Q: What surface does this minibinder cover? Its target is a CBS domain-containing protein from Chloroflexota.

Target sequence: MIARDIMTRTVYTIRPEASAQEAARLLDQKRISGAPVVDGDGRLIGMVTEADIISKVNREGLRVADIMSHELIVVSEETPLEEIAALLSERKIKRVPVVENGRLVGIVSRADIVHAVAAGHLIVRSW

Starting binder sequence: GRYRPIPAELMTDEEIIQFLREATEIDLFVEGGRIFAAVFRPSDEPGVPDRIVLNLEEMSDEVAEELARQLAQ

Predicted starting complex, target first:
Amino acid sequence: MIARDIMTRTVYTIRPEASAQEAARLLDQKRISGAPVVDGDGRLIGMVTEADIISKVNREGLRVADIMSHELIVVSEETPLEEIAALLSERKIKRVPVVENGRLVGIVSRADIVHAVAAGHLIVRSW
Amino acid sequence: GRYRPIPAELMTDEEIIQFLREATEIDLFVEGGRIFAAVFRPSDEPGVPDRIVLNLEEMSDEVAEELARQLAQ
């Protein structure tokens, strides 16, 4: 299995010019701990997490661009599931954007990995 | 690098699910081409395990659902 097989395609993203408060609301409403930051062309430029908001927001008026992680840890659609799992563990991150030609095409979370492995096992047992 | 946990196959699904709900840390890792979850929960009692290892390919649907729910953040 590769990222394309298991990734979430409907990705909630946020603009770099959004407020930290807007980012916090998005993460809370969608029950996710982080979201990709994309520019007007759909290019991935960062990640913003609850940890960023909690640790870096010290005043009103901060924007996502002020608090987001600029280190882009990404995978391609062809990246094997096992490599994705290892990457999440080694880098201590909960999810990773899937990128093709600089553009965001999906996201893989640890829950996506669990669901993919369980579904594969269940399918085999059913047949 | 692994501790000597109680093997999950000696626990009922209900016991594993409760362990997952009490967990303070869950790490996925790859060994031998397979994916596992190391699950940690605090325990002050001697002889009571504070960690288990789950094989993602050998867990029930109920355990998998609970694991995914804990990881969904």

A: It covers a largely nonpolar helical patch with polar edges. The binder's strands lay Leu28, Val30 and Ile35 across target Leu81, Ala85, Ala86, Arg110 and Ile113. Its second helix rests against target Arg110, Ala111, Val114 and His115, and its terminal Gln73 reaches target Ser33 and Arg95. All structures and binding changes here are computed predictions, not measurements.

Q: What does the first trial, E57S, do?

A: It is predicted to be helpful, and this variant becomes the incumbent, the design that further edits build on. Either residue in this binder loop makes a backbone hydrogen bond to target His121, so that bond doesn't explain the gain. Elsewhere, binder Val30 picks up contact with target Ala85.

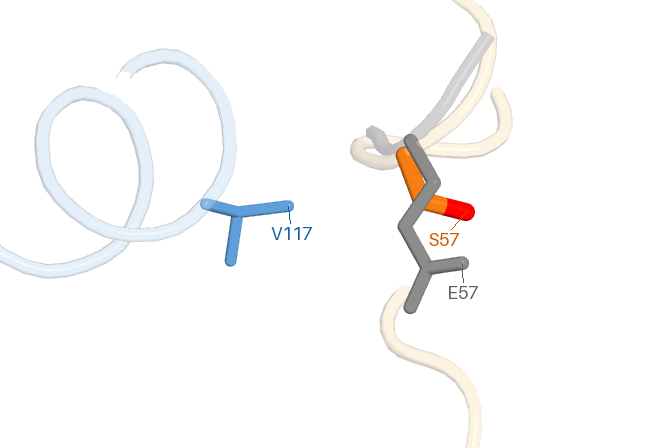
E57S beside target Val117, with the old side chain gray, the new one orange and the target blue. Each close-up shows one of several predicted models, with close polar atoms joined by dashes; the description keeps to bonds found in a majority of the models.

Q: How about F36Y, A38E, D61Q and L71A together?

A: Predicted affinity is about the same, so the incumbent stays. Binder strand positions 36 and 38 make no stable target contact, and position 61 lets go of target Leu122. The smaller Ala71 loses target Ala111 but still meets Arg110, adding a backbone hydrogen bond. Other new hydrogen bonds, including binder Asp27 to target Ser89, may offset the lost packing.

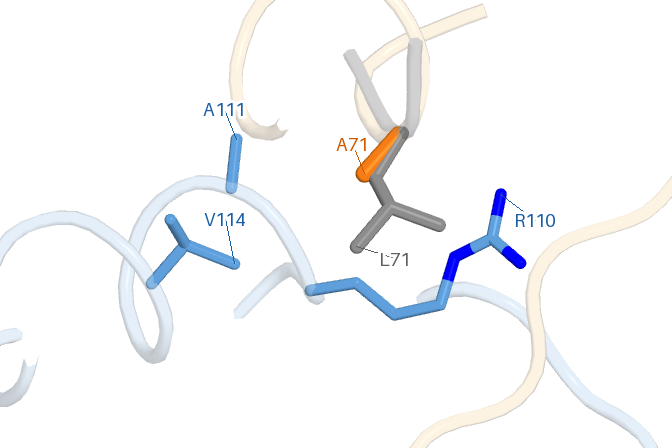
L71A with target Arg110, Ala111 and Val114.

Q: And R34G with D61P?

A: The pair outperforms the incumbent in silico and is carried forward. Binder position 34, in the second strand, has no lasting target contact either way, while Pro61 gives up the aspartate's contact with target Leu122. Proline can suit the start of a helix, which might help here, but neither replacement can be credited alone.

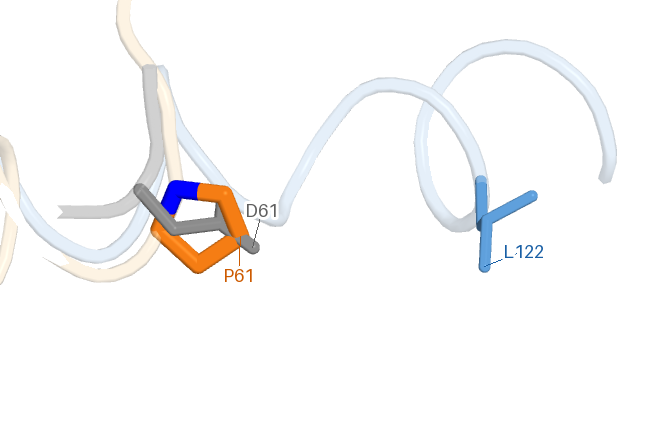
D61P with target Leu122.

Q: What happens with L28I, V30G, A68S and L71F?

A: The modelled interaction gets far weaker, and the set is dropped. In the binder's first strand, Ile28 loses the backbone hydrogen bond to target Ser89, and Gly30 lacks the side chain that covered target Ala85 and Ala86. In the helix, Ser68 trades packing for a hydrogen bond to target His115, while Phe71 spreads onto target Ala111 and Val114. A loosened strand is a plausible cause.

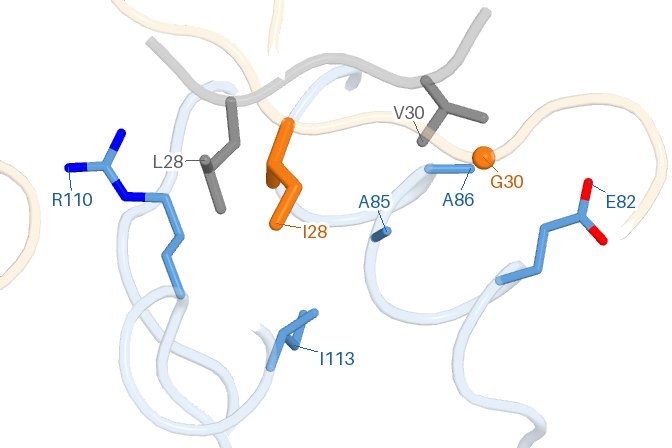
L28I and V30G with target Glu82, Ala85, Ala86, Arg110 and Ile113.

Q: What about L28Y and A68L?

A: This variant is predicted to bind far worse and is discarded. Binder Leu28 lies against target Arg110, and Ala68 against target Ala111, Val114 and His115. Larger side chains may crowd these sites, but the variant cannot be placed reliably, so its contacts are unknown.

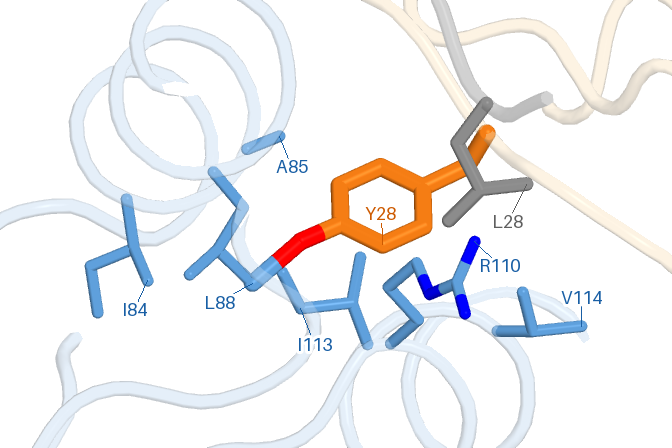
L28Y with target Ile84, Ala85, Leu88, Arg110, Ile113 and Val114.

Q: How do R2P and P5E fare?

A: Predicted affinity is higher, and both join the incumbent. They sit in the binder's opening loop, which has no persistent hold on the target at these positions before or after. Proline restricts the backbone and the pair makes the binder more negative, but the contacts offer no explanation.

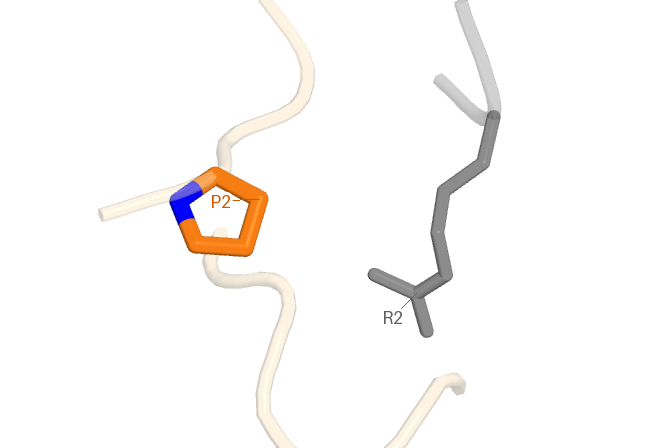
R2P, with the old binder laid onto the new pose and no target residue close enough to draw.

Q: What comes of I6L and V39A?

A: They are predicted to be harmless but bring no gain, so neither is kept. Both binder positions, one in a loop and one in the second strand, stay nonpolar and do not engage the target.

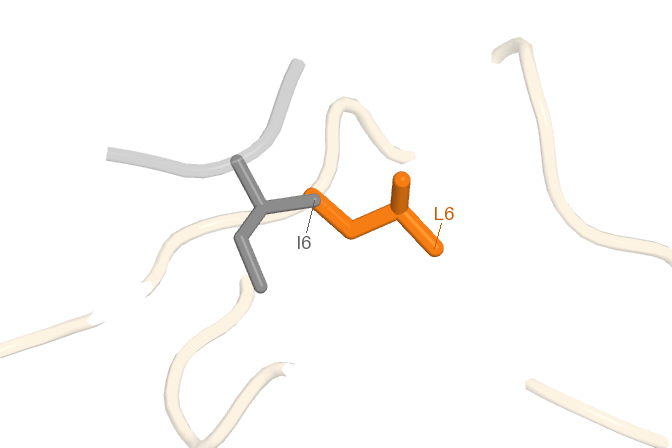
I6L, with no target residue near enough to show.

Q: And I6L alone?

A: Again the modelled interaction is essentially unchanged, and the incumbent stands. Binder position 6 remains off the interface. The backbone hydrogen bond between binder Gln73 and target Arg95 disappears at no evident cost.

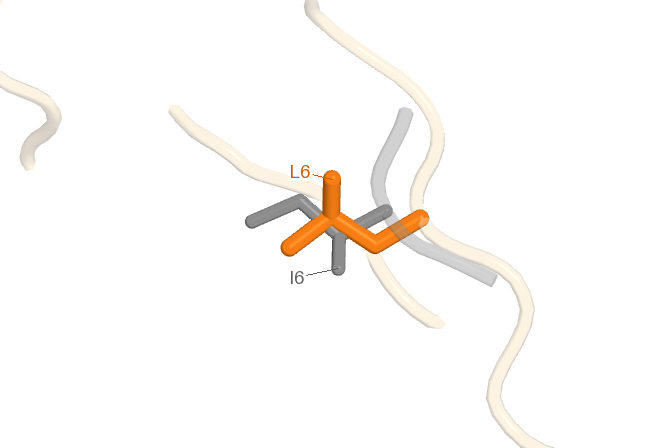
I6L, without any target residue in drawing range.

Q: What do L28E, I35A, L67F and A68V do?

A: They underperform by a wide margin in silico and are rejected. In the incumbent, binder Leu28 and Ile35 flank target Ile113, while binder Leu67 and Ala68 share target Val114. Adding charge and removing bulk over this greasy patch could be costly, though the variant has no trustworthy placement to confirm it.

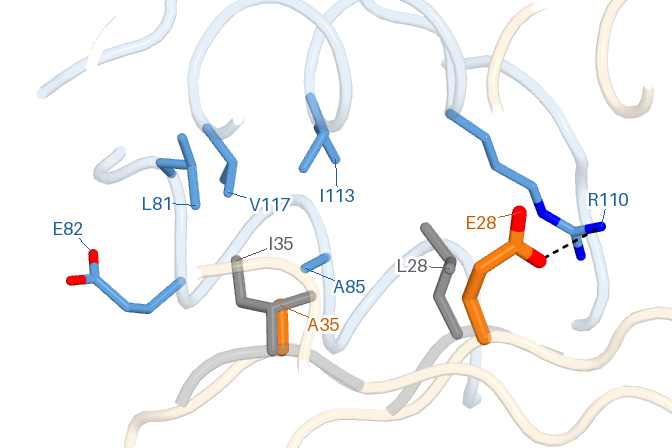
L28E and I35A with target Leu81, Glu82, Ala85, Arg110, Ile113 and Val117.

Q: What does A68I do by itself?

A: It is predicted to be harmless, with no advantage, so alanine stays. Binder Ile68 keeps target Val114 and His115 but loses Ala111, which binder Leu71 now touches. The site evidently accepts a larger nonpolar residue, which suggests that the earlier losses involving position 68 may owe more to the accompanying replacements.

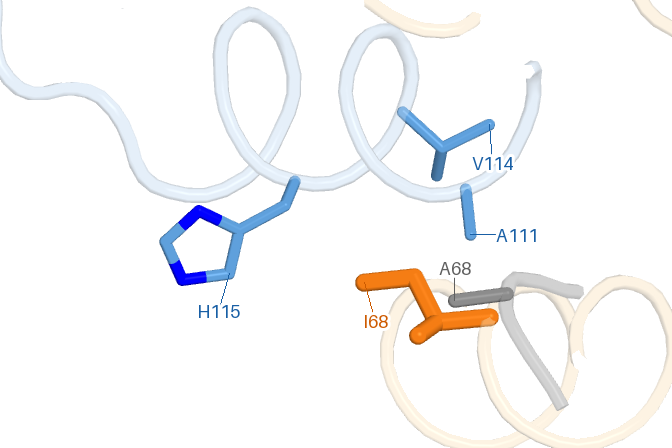
A68I with target Ala111, Val114 and His115.

Q: How about V30E with A64D?

A: The pair is predicted to be very harmful and is left behind. Binder Val30 covers target Ala85 and Ala86, and Ala64, in the binder's second helix, grazes target Val114 and Ala118. The new binding geometry is uncertain, but carboxylates would probably pay to shed water against such nonpolar neighbours. Either could be responsible.

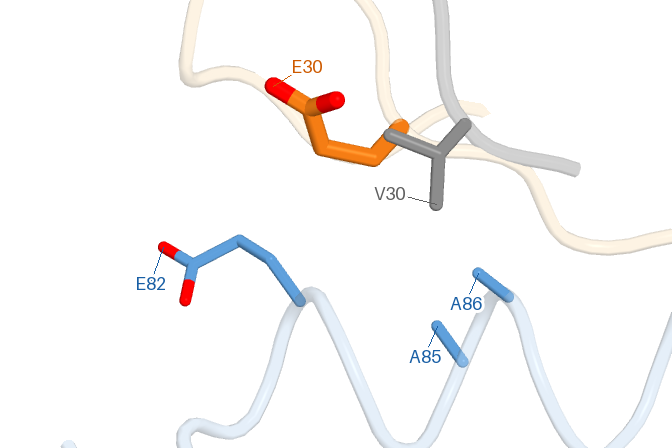
V30E with target Glu82, Ala85 and Ala86.

Q: What about L10E, T24N, A38E and Q70R?

A: The modelled interaction gets stronger, making this the incumbent. Spread over a binder loop, both strands and the second helix, these positions have no regular target contact before or after, so the gain is unexplained. A38E also appears in an earlier neutral set, but never alone.

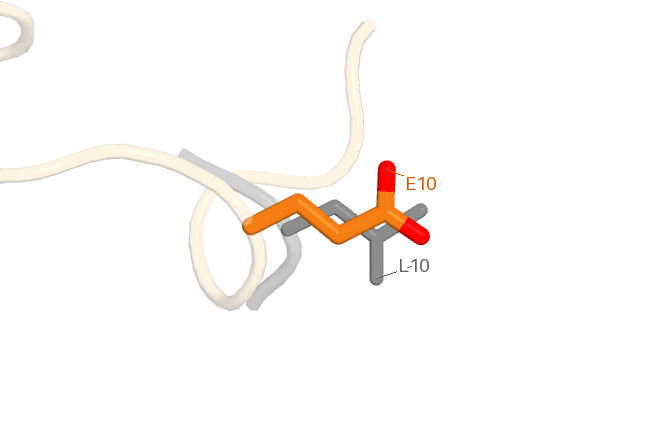
L10E, with no target residue close enough to appear.

Q: What follows from D27Q and Q73L?

A: Predicted affinity is lower, so the incumbent holds. Binder Asp27, in the first strand, brushes target Arg110; glutamine loses that touch and perhaps a favorable charge attraction. At the binder's tail, Leu73 leans on target Arg31 in place of the backbone hydrogen bonds to target Ser33 and Arg95. Either loss might matter.

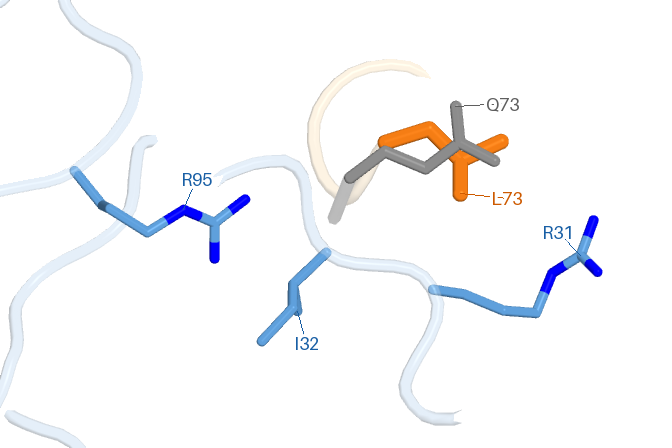
Q73L with target Arg31, Ile32 and Arg95.

Q: And L28Q, A64S, A72L and Q73K?

A: That combination is predicted to bind much worse and is not adopted. Yet it adds contacts: binder Gln28 hydrogen-bonds to the backbone of target Ala85, Leu72 settles against target Ala111, and Lys73 forms a salt bridge with target Glu50. Binder Ser64 remains marginal. Putting a polar group at position 28, or losing the tail's backbone-to-backbone bond with target Ser33, may outweigh those additions.

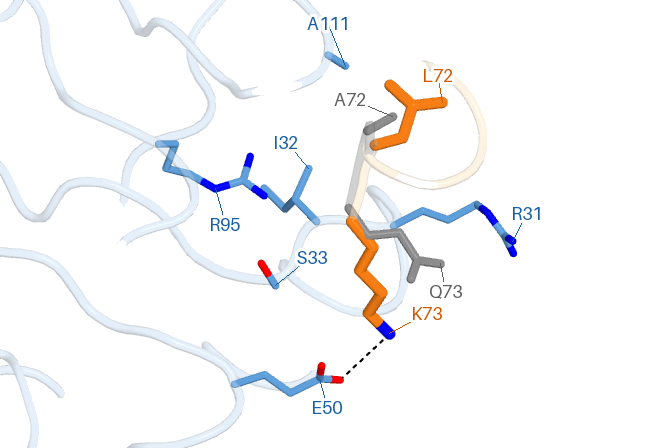
Q73K and A72L with target Arg31, Ile32, Ser33, Glu50, Arg95 and Ala111.

Q: What if Q73L is paired with A64V?

A: The variant roughly ties in silico, leaving the incumbent in place. Binder Val64 sits more firmly on target Ala118, and Leu73 contacts target Arg31 and Ile32, this time retaining backbone hydrogen bonds to Ser33 and Arg95. That casts suspicion on D27Q in the earlier pairing, although Val64 could be compensating here.

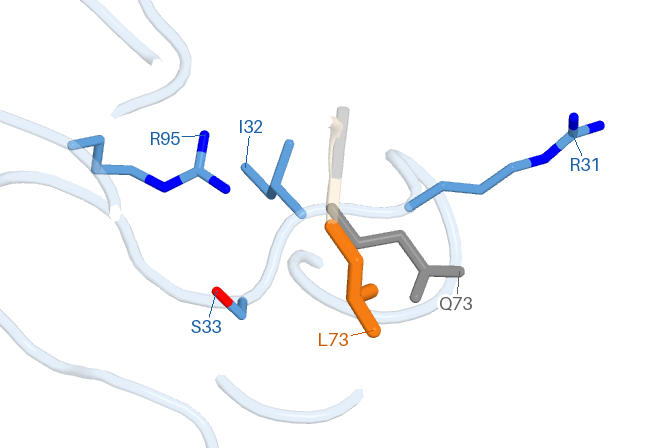
Q73L with target Arg31, Ile32, Ser33 and Arg95.

Q: How do G1P and V39A turn out?

A: Predicted binding hardly moves, and neither is retained. The binder's first residue and strand position 39 form no stable target contact with either side chain.

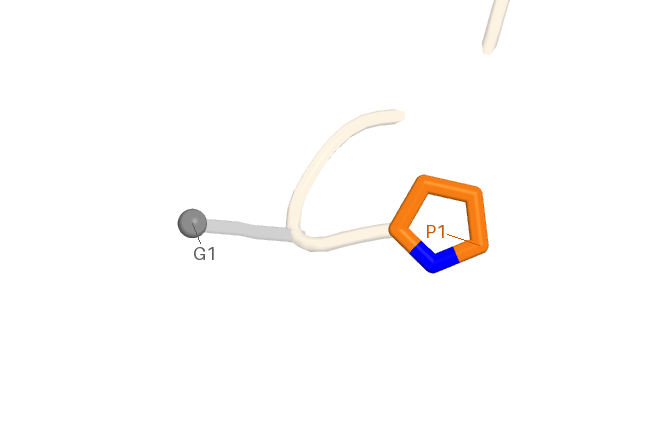
G1P, with the old binder overlaid on the new pose and no target residue near enough to draw.

Q: What about L28M, A64R, L71Y and Q73E?

A: Predicted affinity is far lower, and the incumbent remains. Binder Met28 adds packing with target Ala85 and Ile113, Arg64 with target Val114 and Ala118, and Tyr71 with target Ala111 and Val114. However, binder Glu73 loses the tail's hydrogen bonds, and Ala68 parts from target Ala111. The bulkier residues may shift the helix, though no single cause is isolated.

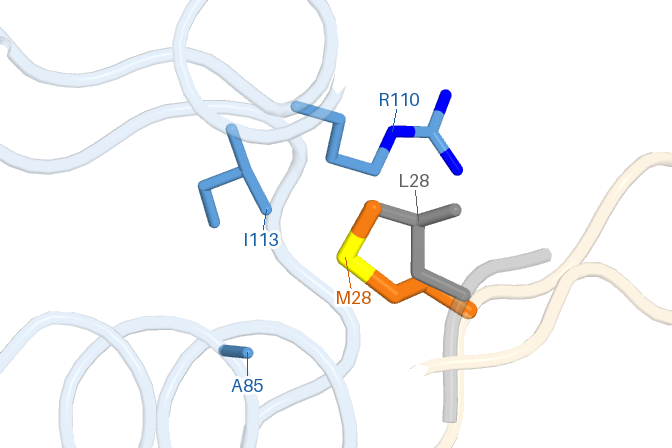
L28M with target Ala85, Arg110 and Ile113.

Q: Which design is best overall?

A: The one carrying R2P, P5E, L10E, T24N, R34G, A38E, E57S, D61P and Q70R. It is predicted to bind far better than the start, with a confidently modelled interface.

Its sequence: GPYREIPAEEMTDEEIIQFLREANEIDLFVEGGGIFAEVFRPSDEPGVPDRIVLNLSEMSPEVAEELARRLAQ

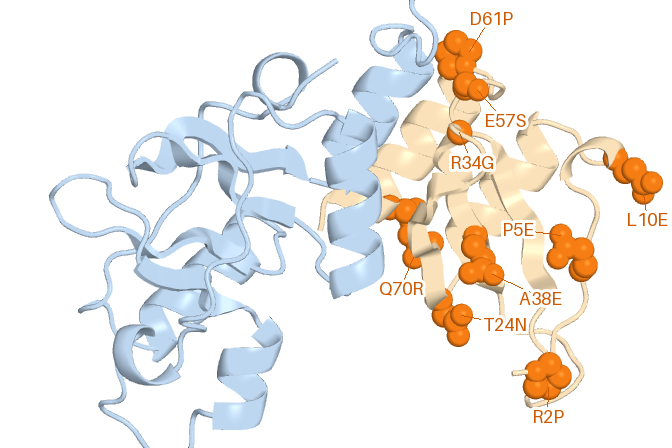
The final complex, with the target pale blue, the binder pale orange and side chains that differ from the start as orange spheres.

Q: So what does this target want from a binder?

A: The predictions favor preserving the nonpolar core, since the gains come from replacements outside it. That means binder Leu28 against target Arg110, Val30 over target Ala85 and Ala86, and Ile35 among target Leu81, Ala85 and Ile113, with binder Leu56, Leu67 and Ala68 around target Val114. Backbone hydrogen bonds secure the edges, linking binder Ile26 to target Arg110, Leu28 to target Ser89, and Gln73 to target Ser33 and Arg95.

The binder's helix has some latitude for aliphatic residues: position 68 accepts isoleucine and, in combinations, 64 accepts valine and 71 alanine. Every variant replacing Leu28 or Val30 is predicted to bind far worse, as is every one with a polar or charged residue at 64 or an aromatic at 71, though always alongside other replacements. The predictions therefore favor keeping leucine at 28 and valine at 30, avoiding charge over the nonpolar patch, and not trading backbone hydrogen bonds for extra bulk.